Designing a nanobody against a Sphingomonadaceae toxin

The site on this Sphingomonadaceae toxin is mostly helical, and it mixes hydrophobic side chains with several acidic ones and an arginine. The chemical problem is to cover the nonpolar surface while compensating any charged group that loses its surrounding water.

Target sequence, which may be one domain of the toxin: MTPVELSEAADTDIEEILLYGIERFGVETAEAYVRGFDDCFDLISDHPAIGAVHETVRPPIHSLPHGSHRIYYDVLPDRIVVRRVLHKAMDVERWL

Starting nanobody: EVQLVESGGRLVRTGGSLRLSCAASGYTSKRFIMGWFRQAPGKEREVVAAIKLRNGSTWYADSVKGRFTISRDNAKNTVYLQMNSLKPEDTAVYYCARGVDYGFRRLREELYLYWGQGTQVTVSS

The two are predicted to dock like this:
Amino acid sequence: MTPVELSEAADTDIEEILLYGIERFGVETAEAYVRGFDDCFDLISDHPAIGAVHETVRPPIHSLPHGSHRIYYDVLPDRIVVRRVLHKAMDVERWL
Amino acid sequence: EVQLVESGGRLVRTGGSLRLSCAASGYTSKRFIMGWFRQAPGKEREVVAAIKLRNGSTWYADSVKGRFTISRDNAKNTVYLQMNSLKPEDTAVYYCARGVDYGFRRLREELYLYWGQGTQVTVSS
């Protein structure tokens, strides 16, 4: 099991997703959606290479989808760092 | 089912100390932030202190920095607020709350999804 850490930016990304979800869809729906990220992080911890590799981003980065968002993460020798959680419509090169 | 029960609120004199406790039951995960909020009569509820359970990071409102300390005991599923050098303006109902452990530095009330019933702290002159 490889430890998963969130960068400050990724942590903030998920906070904003939660707030948007509460406002738009209510607390129960928003919490359930955000808990889905916890499941994704567990999956990445068990299978670090599961996400698609974006070699046009320098250095290359993995991503895994969840709902309307993608989790962008680096696989390091001793840990995984989640760098951003971005809406699928967002330009990865601009926002990473 | 998540339940939060505060205890320890009492009448104390200015300059005194008090420790509040918040016992949590139900599912507990390291991916939560715990916070203490307070509401004085006629005022909006405000965050006092918060702690991320995953890494122990804390935050304090400027009005309580250096006087209050938030801590936790994982074995007891309990969060504490140690309040020292109490002032009359600290008089309020104090609430324990649990939120999702993301972006805690913003500390917005709407991020806390479960709330206790509150415990009264009164600081006399």

Binding has not been measured, and every structure and outcome here comes from a computational prediction. Residues are numbered sequentially along each chain, not by an antibody scheme. All mutations are in the binder, and each round starts from the best design so far, called the parent sequence.

Round 1. What do F32M in CDR1 and V100A, L111E and Y114F in CDR3 do?

Result: The variant ranks worse and is dropped. In the parent sequence, F32 rests against target R35, V100 against target L18, and L111 against target E15, L18 and L19, while Y114 hydrogen-bonds to target E31. The variant cannot be placed reliably, but losing nonpolar bulk and a hydroxyl, and putting an acid beside target E15, could each contribute.

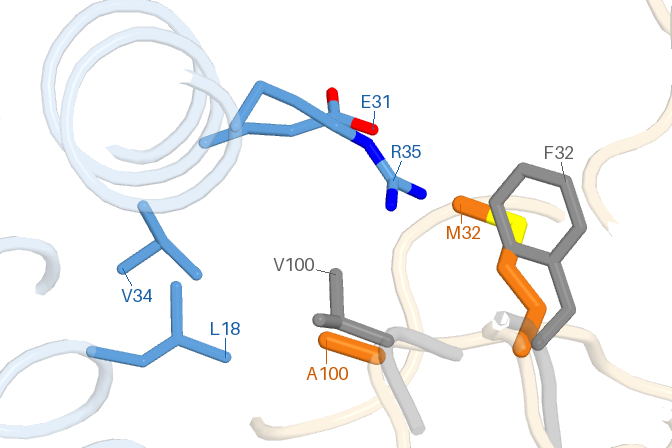
V100A and F32M, overlaid on the earlier pose near target L18, E31, V34 and R35, with old side chains gray, new ones orange and target residues blue. Only one of the repeated predictions is pictured each time, with dashes for its possible hydrogen bonds; some don't hold up in repeat predictions, and the text doesn't count them.

Round 2. How does the design fare with S29E and R31N in CDR1 and F104G and E110R in CDR3?

Result: It is predicted to bind better and becomes the parent sequence. Binder R110 keeps the contact with target L19 and adds a salt bridge to target E15, a plausible benefit of reversing the charge. Binder E29 gains a salt bridge to target R35, position 31 moves from target D38 to R35, and binder G104 grazes the surface.

The pose also shifts. Binder R54 now pairs with target D38 and D42, and binder R98 with target E31, while binder Y102 loses its hydrogen bond to target D38 and its contact with F41. No single mutation can take the credit.

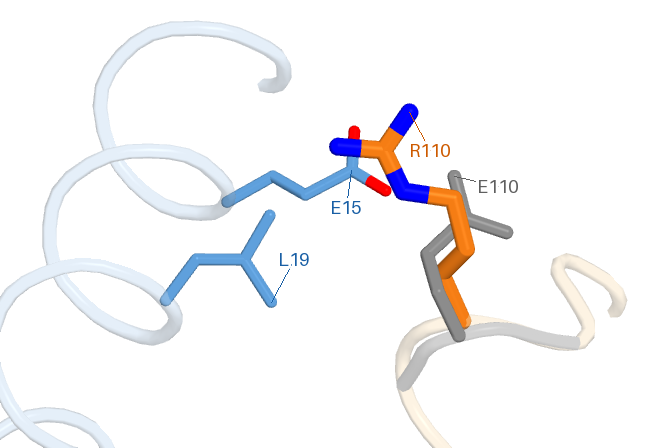
E110R near target E15 and L19, with the old binder overlaid on the new pose.

Round 3. What follows from G103Y, G104L, R108Y and Y114W, all in CDR3?

Result: The calculation strongly disfavors them, and the parent sequence stays. Its two glycines lie lightly against target L6, D11 and D38, its R108 pairs with target E15, and its Y114 touches target V27. No dependable pose emerges, so crowding at the glycines and the loss of a charge pair are only possible causes.

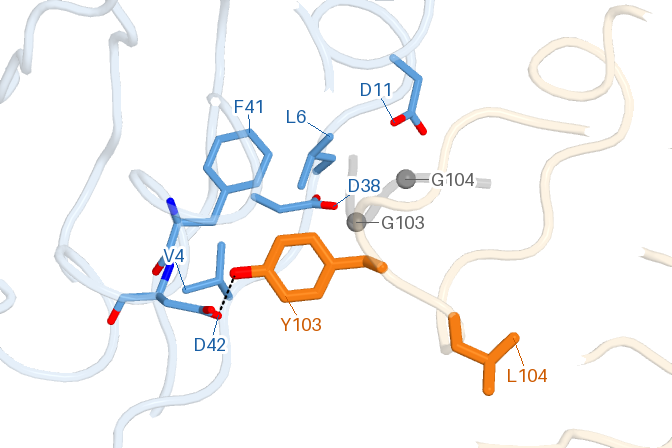
G103Y and G104L near target L6, D11, D38 and F41.

Round 4. What happens with N31Q in CDR1, R54Y in CDR2, and R98V and Y102D in CDR3?

Result: This set is far inferior by the score and is discarded. It removes the arginines that pair with target E31, D38 and D42. It also replaces binder Y102, which nestles against target L6, I14 and V34 and hydrogen-bonds to target D11. The new arrangement is uncertain, but aspartate seems poorly suited to a nonpolar patch with an acidic edge.

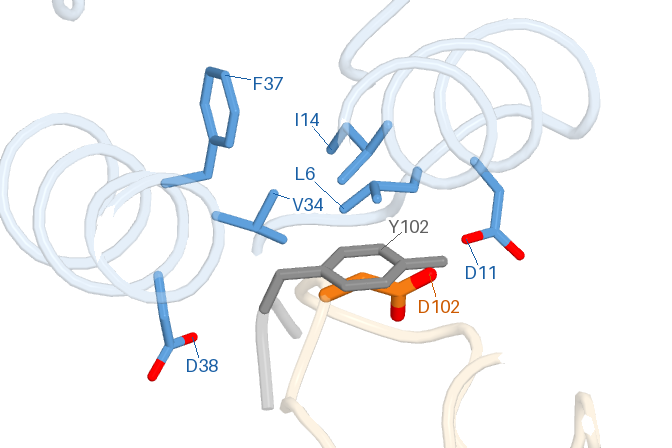
Y102D, overlaid on the earlier pose among target L6, D11, I14 and V34.

Round 5. Do K52Y in CDR2 and Y112F in CDR3 change the ranking?

Result: The pair ranks better and is carried forward. Binder K52 gives up a salt bridge to target D38, and neither new side chain makes a lasting contact. Elsewhere, binder Y102 gains a hydrogen bond to the backbone of target D11, while binder R54 loses target D42. These mixed changes do not clearly explain the gain.

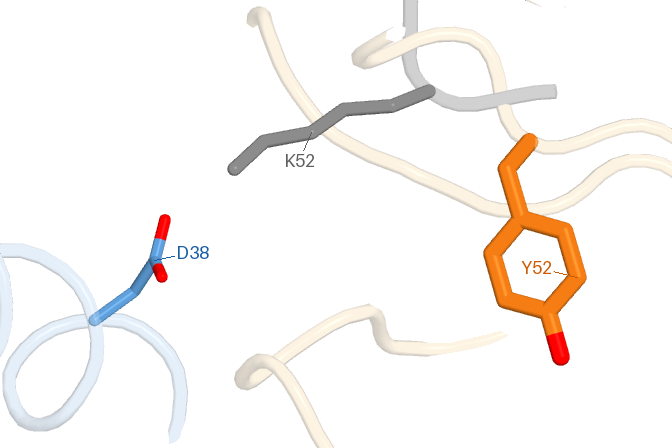
K52Y near target D38.

Round 6. What is the effect of D101E, Y102L, R110L and L111E in CDR3?

Result: Predicted binding is much worse, so none is kept. Binder D101 and L111 only brush the target in the parent sequence, but the leucines cannot reproduce the Y102 side-chain hydrogen bond to target D11 or the R110 salt bridge to target E15. Binder E111 might also repel target E15, though there is no trustworthy pose to check.

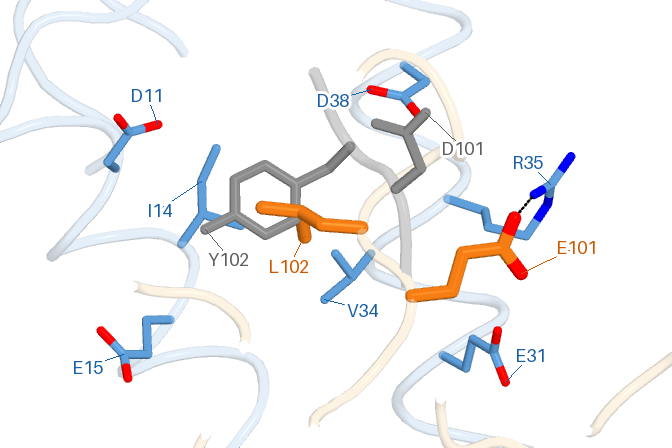
Y102L and D101E near target D11, I14, V34, R35 and D38.

Round 7. How do E29S and N31T in CDR1 combine with G104F and R110Q in CDR3?

Result: The variant ranks far worse and is set aside. It removes the charges that pair binder E29 with target R35 and binder R110 with target E15, replaces the asparagine that hydrogen-bonds to target D38, and restores a bulky ring near target L6 and D11. With its placement unresolved, any of these could be responsible.

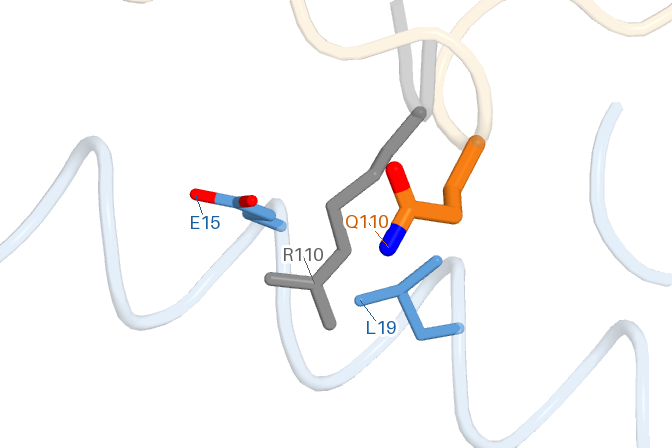
R110Q near target E15 and L19.

Round 8. What comes of T28D in CDR1, L53S and G56D in CDR2, and R106S in CDR3?

Result: The calculation favors this set, and all four join the parent sequence. Binder positions 28, 53 and 56 have no stable target contact before or after. Serine at 106 touches target D11 but forfeits arginine's salt bridges to target E8 and D11 and its hydrogen bond to T12. Compensation may come from binder R108, which picks up target E8, and binder Y102, which gains a backbone-to-backbone hydrogen bond with target D38.

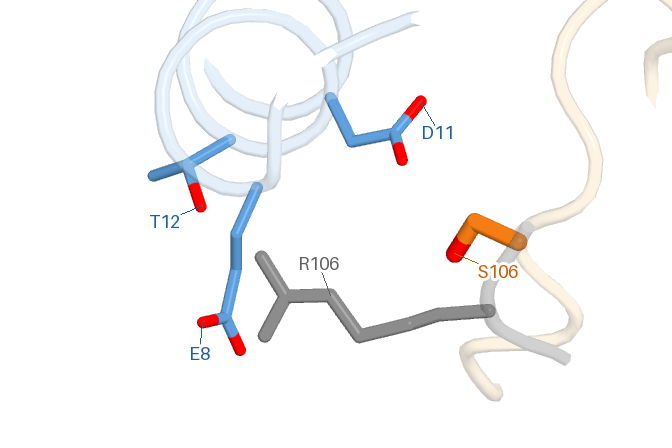
R106S near target E8, D11 and T12.

Round 9. What about R54Y in CDR2 with R108K in CDR3?

Result: By the score the pair is far inferior, and it is rejected. Binder Y54 loses the salt bridge to target D38. Binder K108 still pairs with target E15 but lacks arginine's links to target E8 and T12, perhaps because an amine cannot span as many partners as a guanidinium group. Either loss may matter.

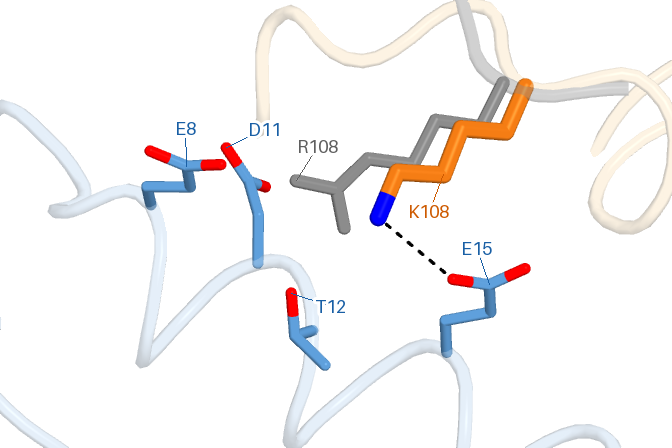
R108K near target E8, D11, T12 and E15.

Round 10. How does the design respond to N55D in CDR2 and L107I in CDR3?

Result: It is superior by the score, and both mutations stay. Neither position holds a steady contact with the target, before or after. Binder R108 trades its salt bridge with target E8 for packing against D11, which offers no evident reason for the improvement.

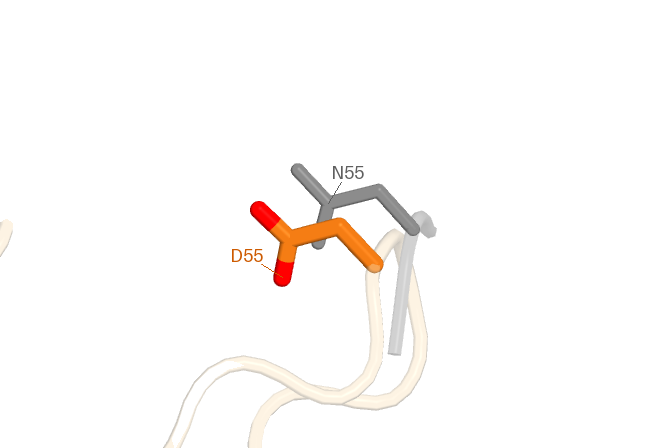
N55D, with no target residue close enough to be drawn.

Round 11. What do E29F in CDR1, D55N in CDR2, and S106R and R110Q in CDR3 bring?

Result: The variant is predicted to bind much worse, leaving the parent sequence unchanged. Binder positions 29 and 55 remain without stable contacts, and R106 adds a hydrogen bond to target T12. Binder Q110 loses target L19 and puts no positive charge beside E15, while binder Y102 loses its backbone bond to target D38. These losses may outweigh the additions.

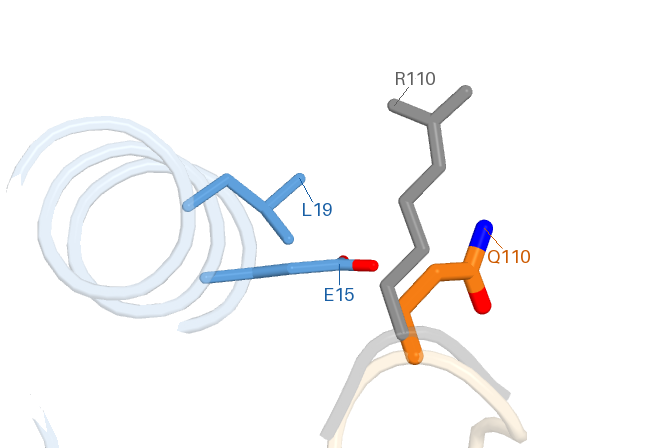
R110Q beside target E15 and L19.

Round 12. What happens when CDR3 takes D101K and Y102F?

Result: The design ranks far worse and is dropped. Binder K101 gains salt bridges to target D11 and E15. Binder F102 still meets target I14 and V34, but loses L6 and the hydrogen bonds to D11 and D38, and binder R54 no longer pairs with target D38. The tyrosine hydroxyl may help position the loop, although the charge reversal next door could also displace it.

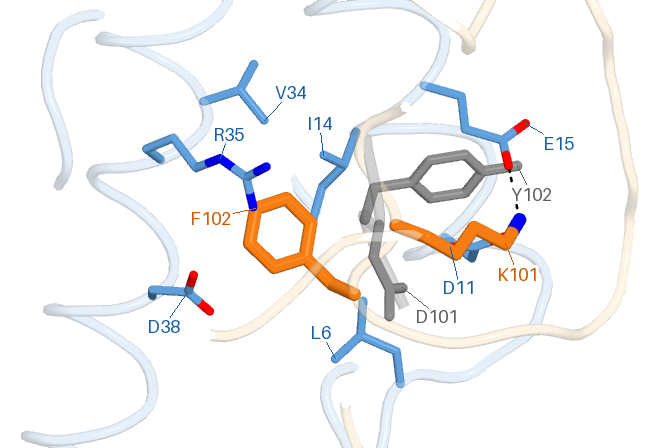
Y102F and D101K near target D11, I14, E15 and V34, with the old binder overlaid on the new pose.

Round 13. How do D101G and Y102R compare with the parent sequence?

Result: They are strongly disfavored by the calculation and are not retained. Binder G101 makes no lasting contact. Binder R102 touches target L6 and F41 and pairs with D38, which binder R54 loses as a partner. It also leaves target I14 and V34, suggesting that a charge pair is a poor exchange for the ring's packing.

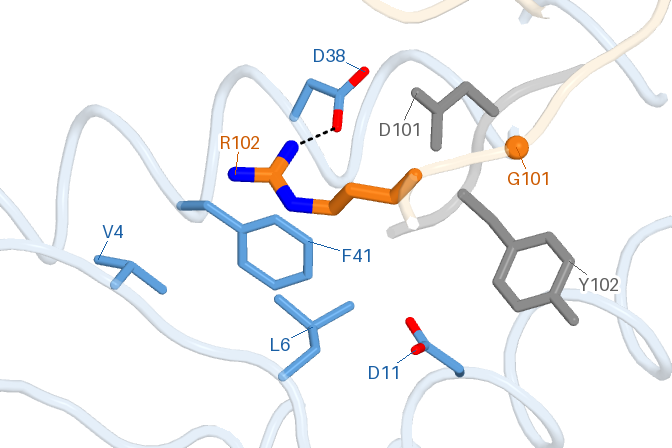
Y102R and D101G near target L6, D11, D38 and F41, with the old binder overlaid on the new pose.

Round 14. What is the outcome of D101E with Y102P?

Result: Predicted binding is far worse, and the parent sequence stands. The variant has no credible placement. Proline lacks the aromatic ring and hydroxyl that engage target L6, D11, I14 and V34, and it may distort the loop, though its effect cannot be separated from that of the longer acid at 101.

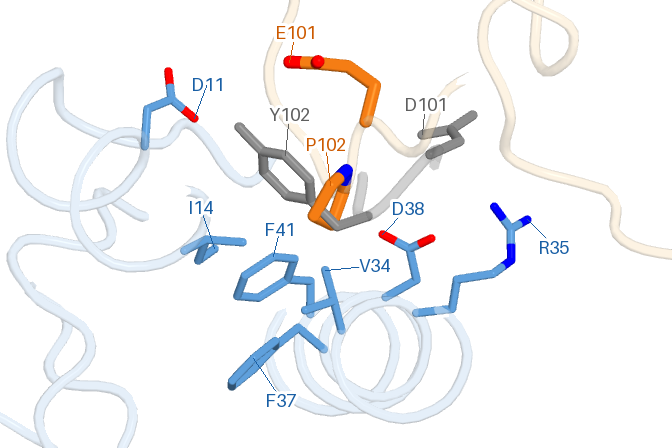
Y102P and D101E near target D11, I14, V34 and D38.

Round 15. Where do V100I and R110E in CDR3 leave the design?

Result: It is far inferior by the score, and neither is kept. Binder I100 touches target E31, V34 and R35, just as valine does. Binder E110 keeps target L19 but brings a negative charge close to target E15, making repulsion the likelier cause.

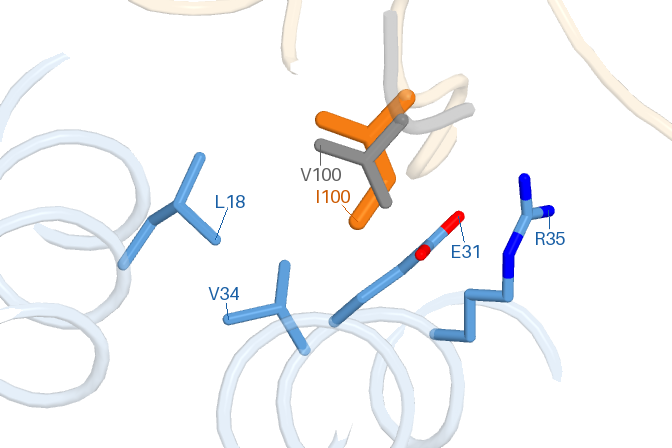
V100I near target L18, E31, V34 and R35.

Round 16. What do S106R and E109P do in CDR3?

Result: The pair is predicted to bind better, and both are adopted. Where serine only touches target D11, binder R106 forms a salt bridge to it, lies against target E8, and hydrogen-bonds to the backbone of target L6 and S7. Position 109 has no steady contact either way, though proline may stiffen the loop. Given rounds 8 and 11, the value of R106 may depend on the accompanying mutations.

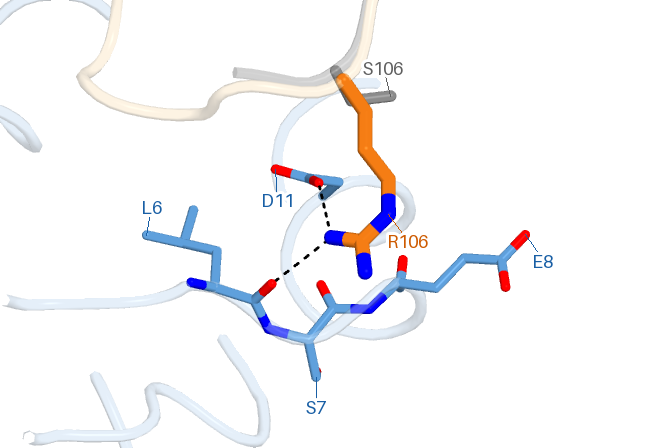
S106R near target L6, S7, E8 and D11.

The round 16 design is the best overall, ranking far better than the start, with a confidently predicted interface. It carries T28D, S29E, R31N, K52Y, L53S, N55D, G56D, F104G, L107I, E109P, E110R and Y112F, with position 106 back at its original arginine.

Final nanobody: EVQLVESGGRLVRTGGSLRLSCAASGYDEKNFIMGWFRQAPGKEREVVAAIYSRDDSTWYADSVKGRFTISRDNAKNTVYLQMNSLKPEDTAVYYCARGVDYGGRRIRPRLFLYWGQGTQVTVSS

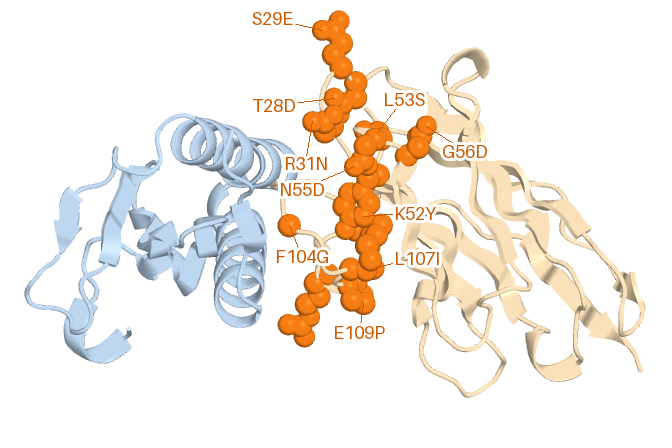
The whole final complex, with the target pale blue, the binder pale orange and side chains that differ from the start as orange spheres.

The predictions favor a binder that works mainly through CDR3, with tyrosine at 102 covering target L6, I14 and V34 and hydrogen-bonding to D11. Nonpolar binder V100 and L113 extend the cover to target L18 and V27, and binder Y114 hydrogen-bonds to target E31. Around this center the favored design uses arginines: R108 and R110 for target E15, R106 for target D11, and R54 for target D38. Binder K30 and N31 meet target R35.

The predictions disfavor sets that replace binder Y102, remove arginine from 54, 108 or 110, put an acid at 111, or add bulk at 103 and 104. Every round changes several residues at once, so the patterns that recur, above all at 102 and 110, are the firmest guides.